The target was a bacterial methylated-DNA--protein-cysteine methyltransferase.

Target sequence: MNYYTIAPSPLGEMTLQANDEGILGIWFTTQTTRPDDLGQEDANHPVLGLALTQLNEYFSGKRTQFDLPIAAKGTAFQMQVWQALTTIPYGETWSYQELANTIGNPKAVRAVGLANGKNPVSIVVPCHRVIGKNGKLTGYAGGIERKQWLLERESNQGR

Starting nanobody, numbered sequentially along the chain: QVQLQESGGGLVQPGGSLRLSCAASGFTFNYFRMSWVRQAPGEGREWVSDIAGFRGKTYYADSVKGRFTIARDNVKNTLYLLMDSLKSDDTAVYYCARSNFAFNGQGGYDYWGQGTQVTVSS

The predicted pose of the binder on its target:
């Protein structure tokens, strides 16, 4: 059974979806990867409540790491990439090559980039922390403006 | 800070039993999938068992099905592994691990305990 809630954020409205095992997705309103069938609206679902609490702490500058169960589904390769993303520290960025190296597949840079772009769990799985070779912000499902905001926020919180 | 501490290992004869415990602190234990993973000398890590956080569904590697039982006590924040009918090839260091990801038998483990030694020998 899937549950969802919709909540505001500094980056616009977010849709959060969970099942009984964890968070399935976090999407901004402009993302096309959000499923049409979200399940039952339940703002009191315990996994969704935990996620909202931690996201609010993140946006207020009080949280730099998430402690959330993630049940997002994908291919074995996609999940490997998403797991590696969670190891990128707050306030740091990796290149797509560094991400490919980390998963032990240094030749898979393009595939890693595609998997990074299909991340269904915005912010909590920090695909925004992966940037292009020249430091350019490339590809983010939530839009380049949101990616820039997140990176600037995380850089400034270390001061 | 997330902390995981295993205990209950020891020396046991083939066919014997042990109960491993893992004390967890620093997180909302009952929401997270917890795992036992073992490592024999000179070998890679081998997944043993998972227990889901929310509904407590259990999963086992084929090598331990019917002999091992994973359990959790969400009041005491403790993970257990009850090991029966132990064999010499169960000898390993057993680790408690938390997964922030994963489906059955596969996990990105974000926190690990220090491990507890289980030795099965006649």
């Amino acid at each position: 059974m899937n549950y969802y809630t919709i909540a505001p954020s500094p980056l616009g409205e977010m849709t959060l979806q969970a099942n009984d095992e964890g968070i399935l997705g976090i999407w901004f309103t402009t993302q096309t990867t959000r499923p049409d069938d979200l399940g039952q609206e339940d703002a009191n679902h315990p996994v969704l409540g935990l996620a909202l609490t931690q996201l609010n702490e993140y946006f207020s500058g009080k949280r730099t790491q998430f402690d959330l169960p993630i049940a997002a589904k994908g291919t074995a390769f996609q999940m490997q990439v998403w797991q590696a993303l969670t190891t990128i520290p707050y306030g740091e960025t990796w290149s797509y090559q560094e991400l490919a190296n980390t998963i032990g597949n240094p030749k898979a840079v393009r595939a890693v980039g595609l998997a990074n772009g299909k991340n269904p769990v915005s912010i909590v799985v920090p695909c925004h922390r992966v940037i292009g070779k020249n430091g350019k912000l490339t590809g983010y499902a939530g839009g380049i403006e949101r990616k820039q905001w997140l990176l600037e926020r995380e850089s400034n919180q270390g001061r | 800070q997330v902390q995981l501490q295993e205990s209950g290992g020891g020396l046991v004869q083939p066919g014997g039993s042990l109960r491993l415990s893992c004390a967890a602190s620093g997180f909302t234990f009952n929401y997270f999938r917890m795992s036992w993973v073992r490592q024999a000398p000179g070998e890679g890590r081998e997944w043993v068992s998972d227990i889901a956080g929310f509904r407590g569904k259990t999963y086992y590697a084929d090598s331990v099905k019917g002999r091992f039982t994973i359990a959790r006590d969400n009041v005491k924040n403790t993970l257990y592994l009850l090991m029966d009918s132990l064999k010499s090839d169960d000898t390993a260091v057993y680790y408690c691990a938390r997964s922030n990801f994963a489906f059955n038998g596969q996990g990105g483990y974000d926190y690990w305990g220090q491990g507890t030694q289980v030795t099965v020998s006649s």

All structures and binding effects described here were predicted by computation, and none was measured.

## Variant 1: positions 100 and 101

Mutating the binder's asparagine 100 to lysine and phenylalanine 101 to asparagine lowered computed binding. In the parent's CDR3, Asn100 formed a main-chain hydrogen bond with target Ile70, while Phe101 lay against target Ile70, Trp82, Gln83 and Thr86. The variant could not be placed reliably, so loss of the ring's packing was only a plausible cause. The starting design remained the parent.

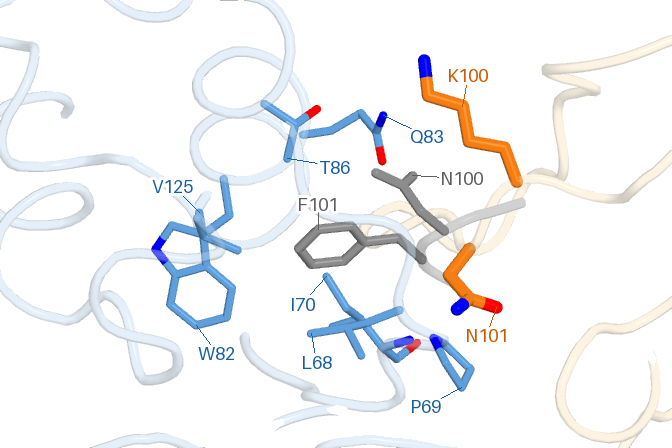
Asparagine 100 to lysine and phenylalanine 101 to asparagine near target Ile70, Trp82 and Thr86, with old side chains gray, new ones orange and target residues blue. Each close-up shows one of several predicted models, with close polar atoms joined by dashes; some don't hold up in repeat predictions, and the text doesn't count them.

## Variant 2: positions 31 and 103

With tyrosine 31 changed to phenylalanine and phenylalanine 103 to valine, the binder ranked about level with the parent. In CDR1, Phe31 kept the tyrosine's contacts with target Pro46 and Leu50 but not Pro69. In CDR3, Val103 lost target Ala72 and only grazed Met79. Binder Phe101 now reached Met79, perhaps compensating. Neither mutation was kept.

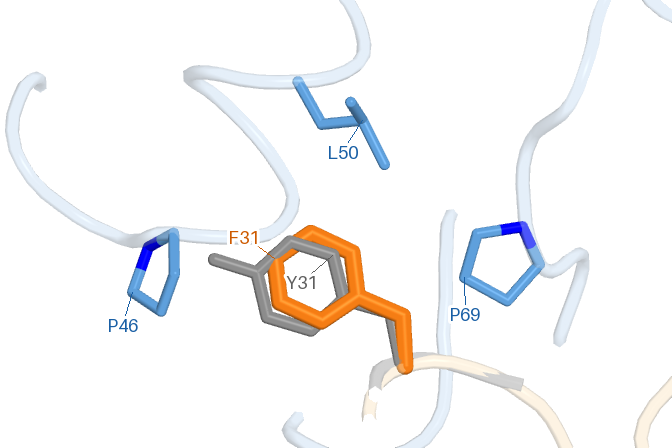
Tyrosine 31 to phenylalanine beside target Pro46, Leu50 and Pro69.

## Variant 3: positions 100 and 101

Changing asparagine 100 to methionine and phenylalanine 101 to valine gave a poorer predicted binder, and the parent was retained. The modelled complex was too uncertain to show what became of the contacts around target Ile70 and Thr86. Valine may have been too small to replace the ring, although its effect was not separated from that of methionine.

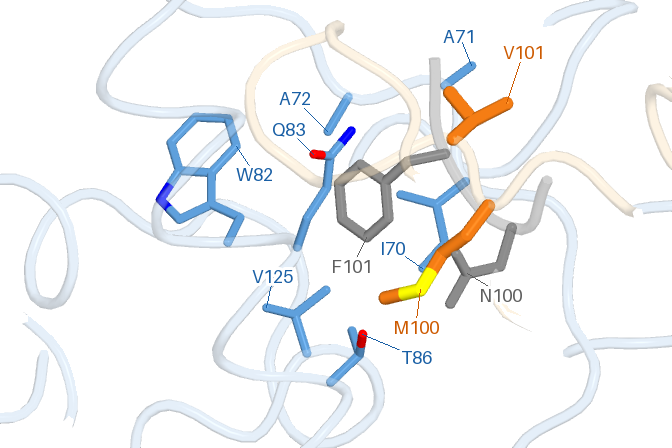
Asparagine 100 to methionine and phenylalanine 101 to valine, overlaid on the parent's pose near target Ile70, Trp82 and Thr86.

## Variant 4: positions 31 and 100

Mutating tyrosine 31 to valine and asparagine 100 to glutamine raised computed binding sharply. Val31 still touched target Pro46 and Pro69 but exchanged Leu50 for Val47, and binder Thr28 took up the Leu50 contact. Gln100 preserved the main-chain bond to target Ile70, added packing against Ile70 and Thr86, and hydrogen-bonded to Thr86. Binder Arg55 also gained a hydrogen bond to target Tyr3.

A compact side chain may have fitted the nonpolar patch at position 31 better, or glutamine's extra reach may have helped. This variant became the parent.

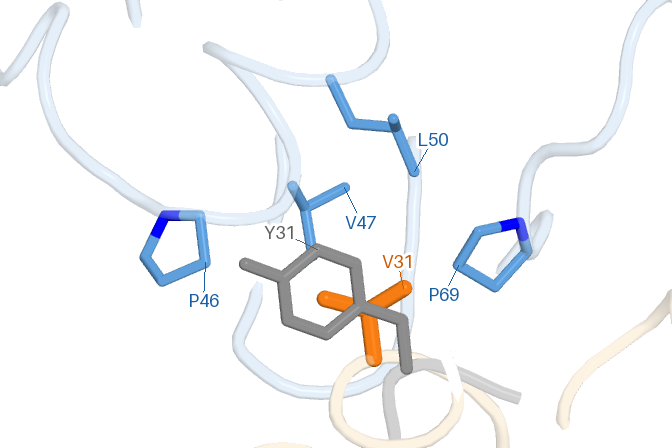
Tyrosine 31 to valine among target Pro46, Val47, Leu50 and Pro69.

## Variant 5: positions 54 and 100

The variant combining phenylalanine 54 to leucine with glutamine 100 to proline ranked better. In CDR2, Leu54 stayed against target Asp20 and Pro46, though without the former main-chain bond to Asp20. Pro100 kept only the main-chain bond to target Ile70, and binder Arg55 lost its bond to target Tyr3.

These losses did not explain the gain. Proline can accept a hydrogen bond through its carbonyl while restricting the backbone, so it may have steadied CDR3. Both mutations were carried forward.

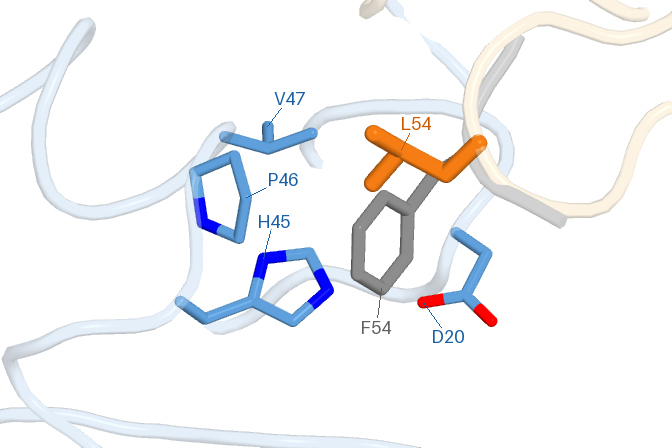
Phenylalanine 54 to leucine near target Asp20 and Pro46.

## Variant 6: positions 100 and 104

Changing proline 100 to lysine and asparagine 104 to proline left computed binding essentially unchanged. Lys100 maintained the backbone bond to target Ile70 and reached Thr86, while binder Phe103 gained contact with target Lys73. Neither residue at position 104 engaged the target consistently. The tolerance of lysine here suggested that variant 1 had suffered mainly from losing Phe101. The parent was kept.

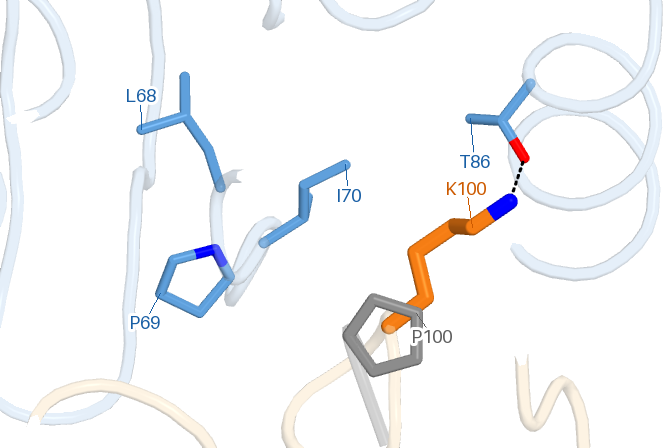
Proline 100 to lysine beside target Ile70 and Thr86.

## Variant 7: positions 52 and 100

Mutating alanine 52 to isoleucine and proline 100 to glutamine produced a comparable predicted binder, which was not adopted. In CDR2, Ile52 rested against target Glu21, which alanine had only brushed. Gln100 added packing against target Ile70 to the existing backbone bond. That bond had now persisted with four different side chains, suggesting that position 100 acted largely through its main chain.

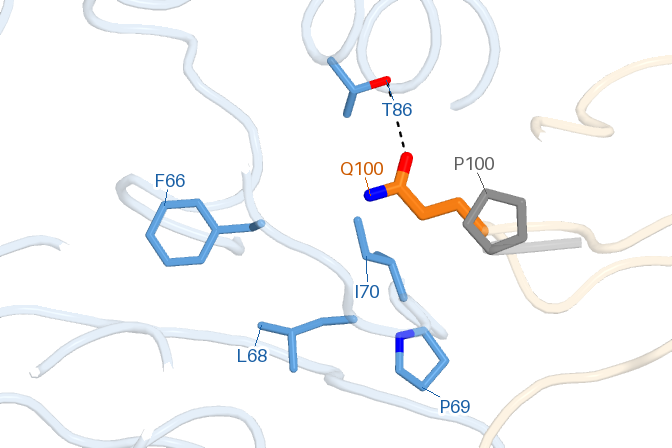
Proline 100 to glutamine near target Pro69, Ile70 and Thr86.

## Variant 8: positions 98 and 108

When arginine 98 was mutated to tyrosine and glycine 108 to asparagine, computed binding went up. Arg98 had formed a salt bridge with target Asp67, and Gly108 had lightly touched target Gln83. Neither new CDR3 residue made a lasting contact.

Instead, binder Thr28 hydrogen-bonded to Asp67 through both backbone and side chain, and binder Asp110 no longer sat near that like-charged residue. Binder Val31 moved from target Pro46 and Val47 to Leu50. The benefit therefore seemed indirect, possibly arising from better surroundings for Asp67. This variant became the parent.

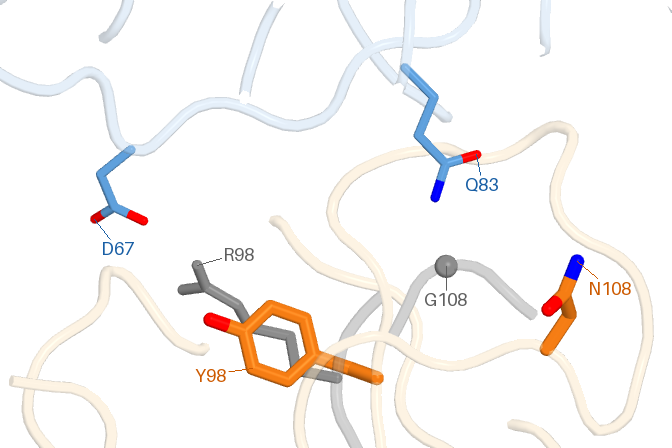
Arginine 98 to tyrosine and glycine 108 to asparagine with target Asp67 and Gln83.

## Variant 9: positions 52 and 104

Pairing alanine 52 to isoleucine with asparagine 104 to proline gave a far poorer predicted binder, which was set aside. Ile52 again met target Glu21. In the current parent Asn104 hydrogen-bonded to target Gln83, whereas Pro104 lay against Ala71 and Lys73.

The binder shifted, separating its Thr28 from target Asp67 and its Val31 from target Leu50. New hydrogen bonds from binder Leu54 to target Asp20 and binder Tyr98 to Asp67 apparently did not compensate. Each mutation had been tolerated earlier, so the cost probably depended on their combination or on the changed parent.

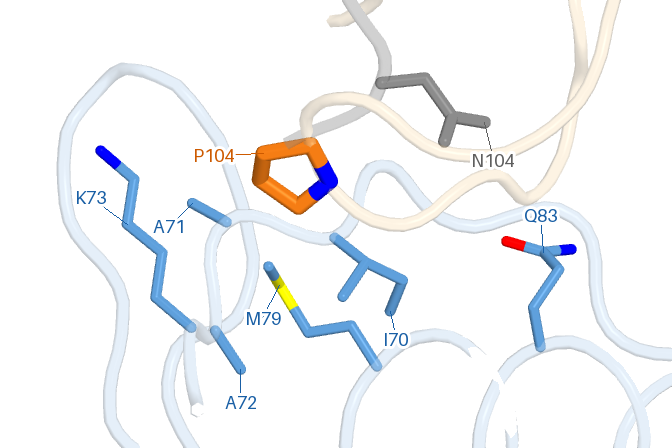
Asparagine 104 to proline near target Ala71, Lys73 and Gln83.

## Variant 10: positions 52 and 108

With alanine 52 changed to isoleucine and asparagine 108 to glycine, computed binding fell steeply. Ile52 pressed against target Glu21, and position 108 still had no stable partner. Binder Phe103 gained target Ala72, but binder Val31 and Asn104 lost target Leu50 and Gln83, respectively. Isoleucine's presence in both large declines suggested that this parent accommodated bulk at position 52 poorly, although removing Asn108 may also have mattered. The parent stood.

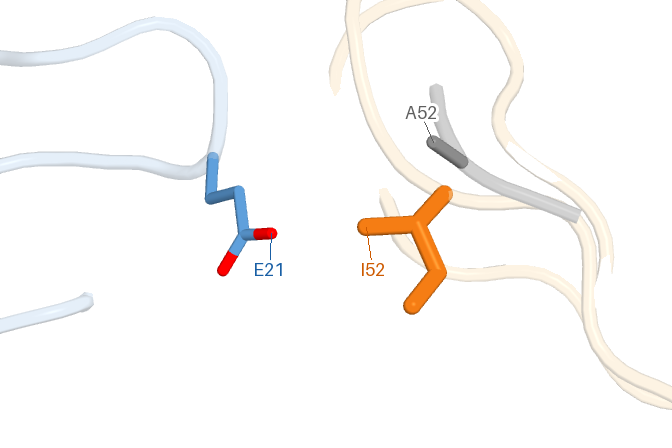
Alanine 52 to isoleucine beside target Glu21.

## Variant 11: positions 98 and 104

The variant carrying tyrosine 98 to arginine and asparagine 104 to proline ranked worse and was dropped. Arg98 restored the salt bridge to target Asp67, but binder Thr28 lost its bonds there, and binder Val31 returned from target Leu50 to Pro46 and Val47. Pro104 lacked the asparagine's bond to target Gln83. The salt bridge thus appeared insufficient to offset the accompanying changes.

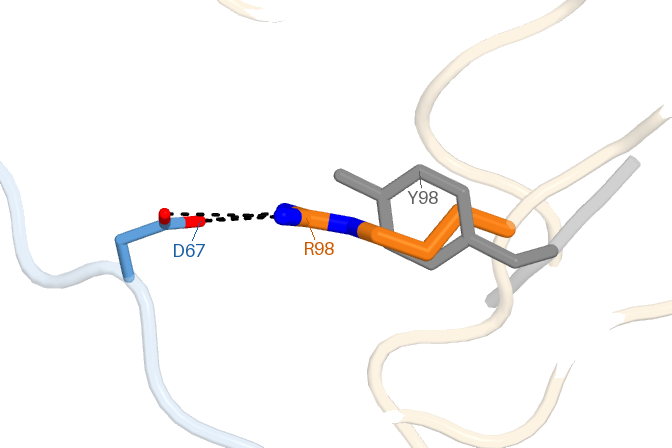
Tyrosine 98 to arginine with target Asp67.

## Variant 12: positions 100 and 102

Mutating proline 100 to lysine and alanine 102 to glutamine made little difference to computed binding. Both CDR3 positions kept their main-chain bonds to target Ile70. Gln102 contacted target Glu21 and Pro69 instead of Ala71, and binder Phe101 gained target Met79. Binder Asn104 lost its bond to target Gln83, implying that this bond was dispensable or compensated. The parent was retained.

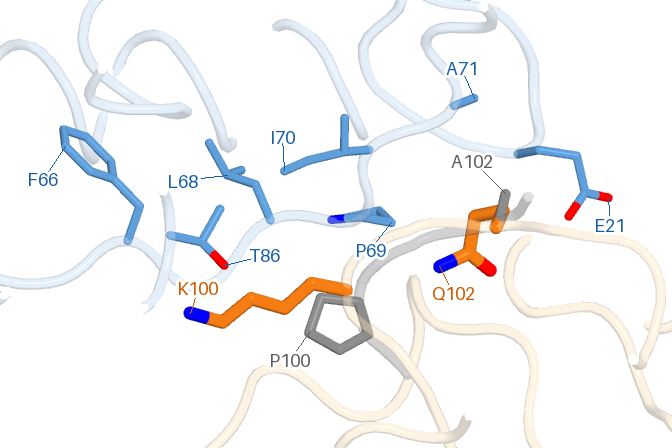
Proline 100 to lysine and alanine 102 to glutamine near target Glu21, Pro69 and Ile70.

## Variant 13: positions 101 and 110

After phenylalanine 101 was changed to glutamine and aspartate 110 to phenylalanine, the binder ranked far worse. Gln101 bonded to the backbone of target Phe66 in place of the ring's packing against Ile70, Gln83 and Thr86. Phe110 lost the aspartate's hydrogen bond to Gln83.

The binder also changed position, again breaking its Thr28 bonds to target Asp67 and its Val31 contact with target Leu50. The result was consistent with an anchoring role for Phe101, without isolating it. Neither mutation was kept.

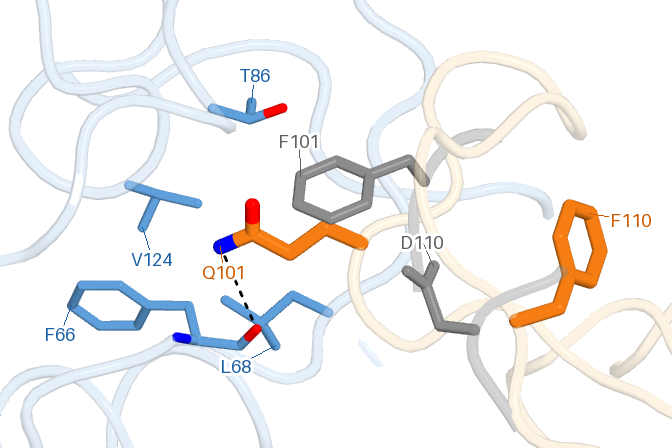
Phenylalanine 101 to glutamine and aspartate 110 to phenylalanine near target Phe66 and Thr86, with the parent overlaid on the new pose.

## Variant 14: positions 33 and 110

Changing arginine 33 to lysine and aspartate 110 to serine reduced computed binding, so the parent stayed. The CDR1 salt bridge from Arg33 to target Glu21 disappeared, as did the bond from Asp110 to target Gln83. Although lysine preserved the charge and serine the capacity for hydrogen bonding, both may have been too short to hold these partners.

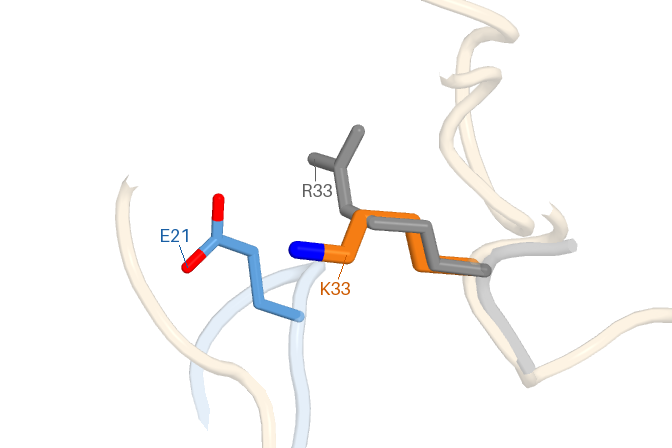
Arginine 33 to lysine beside target Glu21.

## Variant 15: positions 55 and 103

Mutating arginine 55 to tyrosine and phenylalanine 103 to leucine yielded a poorer predicted binder, which was not adopted. In CDR2, Tyr55 still touched target Asp20 but could not reproduce the salt bridge. Leu103 lost target Met79, and binder Asn104 lost its bond to target Gln83. Because variant 2 had tolerated a smaller residue at position 103, the missing charge seemed the likelier cause.

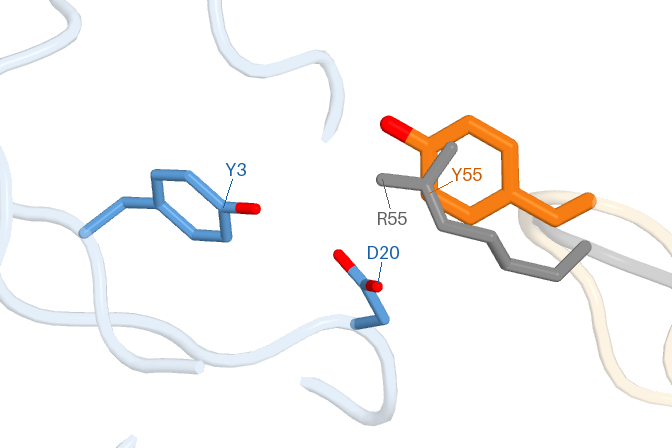
Arginine 55 to tyrosine near target Tyr3 and Asp20.

## Final design and target preferences

Variant 8 was the best overall and ranked far better than the start. It carried tyrosine 31 to valine, phenylalanine 54 to leucine, arginine 98 to tyrosine, asparagine 100 to proline and glycine 108 to asparagine.

Final sequence: QVQLQESGGGLVQPGGSLRLSCAASGFTFNVFRMSWVRQAPGEGREWVSDIAGLRGKTYYADSVKGRFTIARDNVKNTLYLLMDSLKSDDTAVYYCAYSPFAFNGQGNYDYWGQGTQVTVSS

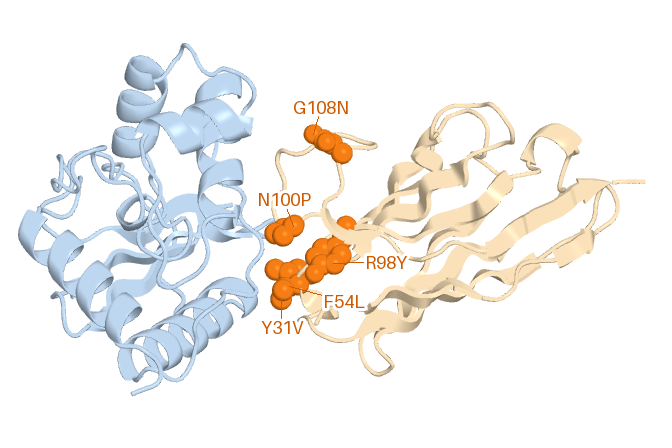
The final complex, with the target pale blue, the binder pale orange and side chains that differ from the start as orange spheres.

The predictions favored a CDR3 whose backbone paired with target Ile70 at binder positions 100 and 102, where several side chains were tolerated. Between them they favored aromatic Phe101 against target Ile70, Gln83 and Thr86, and every variant lacking it ranked worse. The best design also placed aliphatic Val31 against target Leu50 and Pro69, and Leu54 against target Asp20 and Pro46.

Among polar contacts, the predictions favored binder arginines at 33 and 55 opposite target Glu21 and Asp20, and hydrogen-bonding side chains at 104 and 110 near target Gln83. Target Asp67 was best served by hydrogen bonds from binder Thr28, seen with Tyr98 and Asn108 in place.

Because mutations came in pairs, individual preferences remained inferences. With that limit, the predictions argued against small or polar residues at binder position 101, replacing Arg33, Arg55 or Asp110, and introducing isoleucine at 52 or proline at 104 into the final design.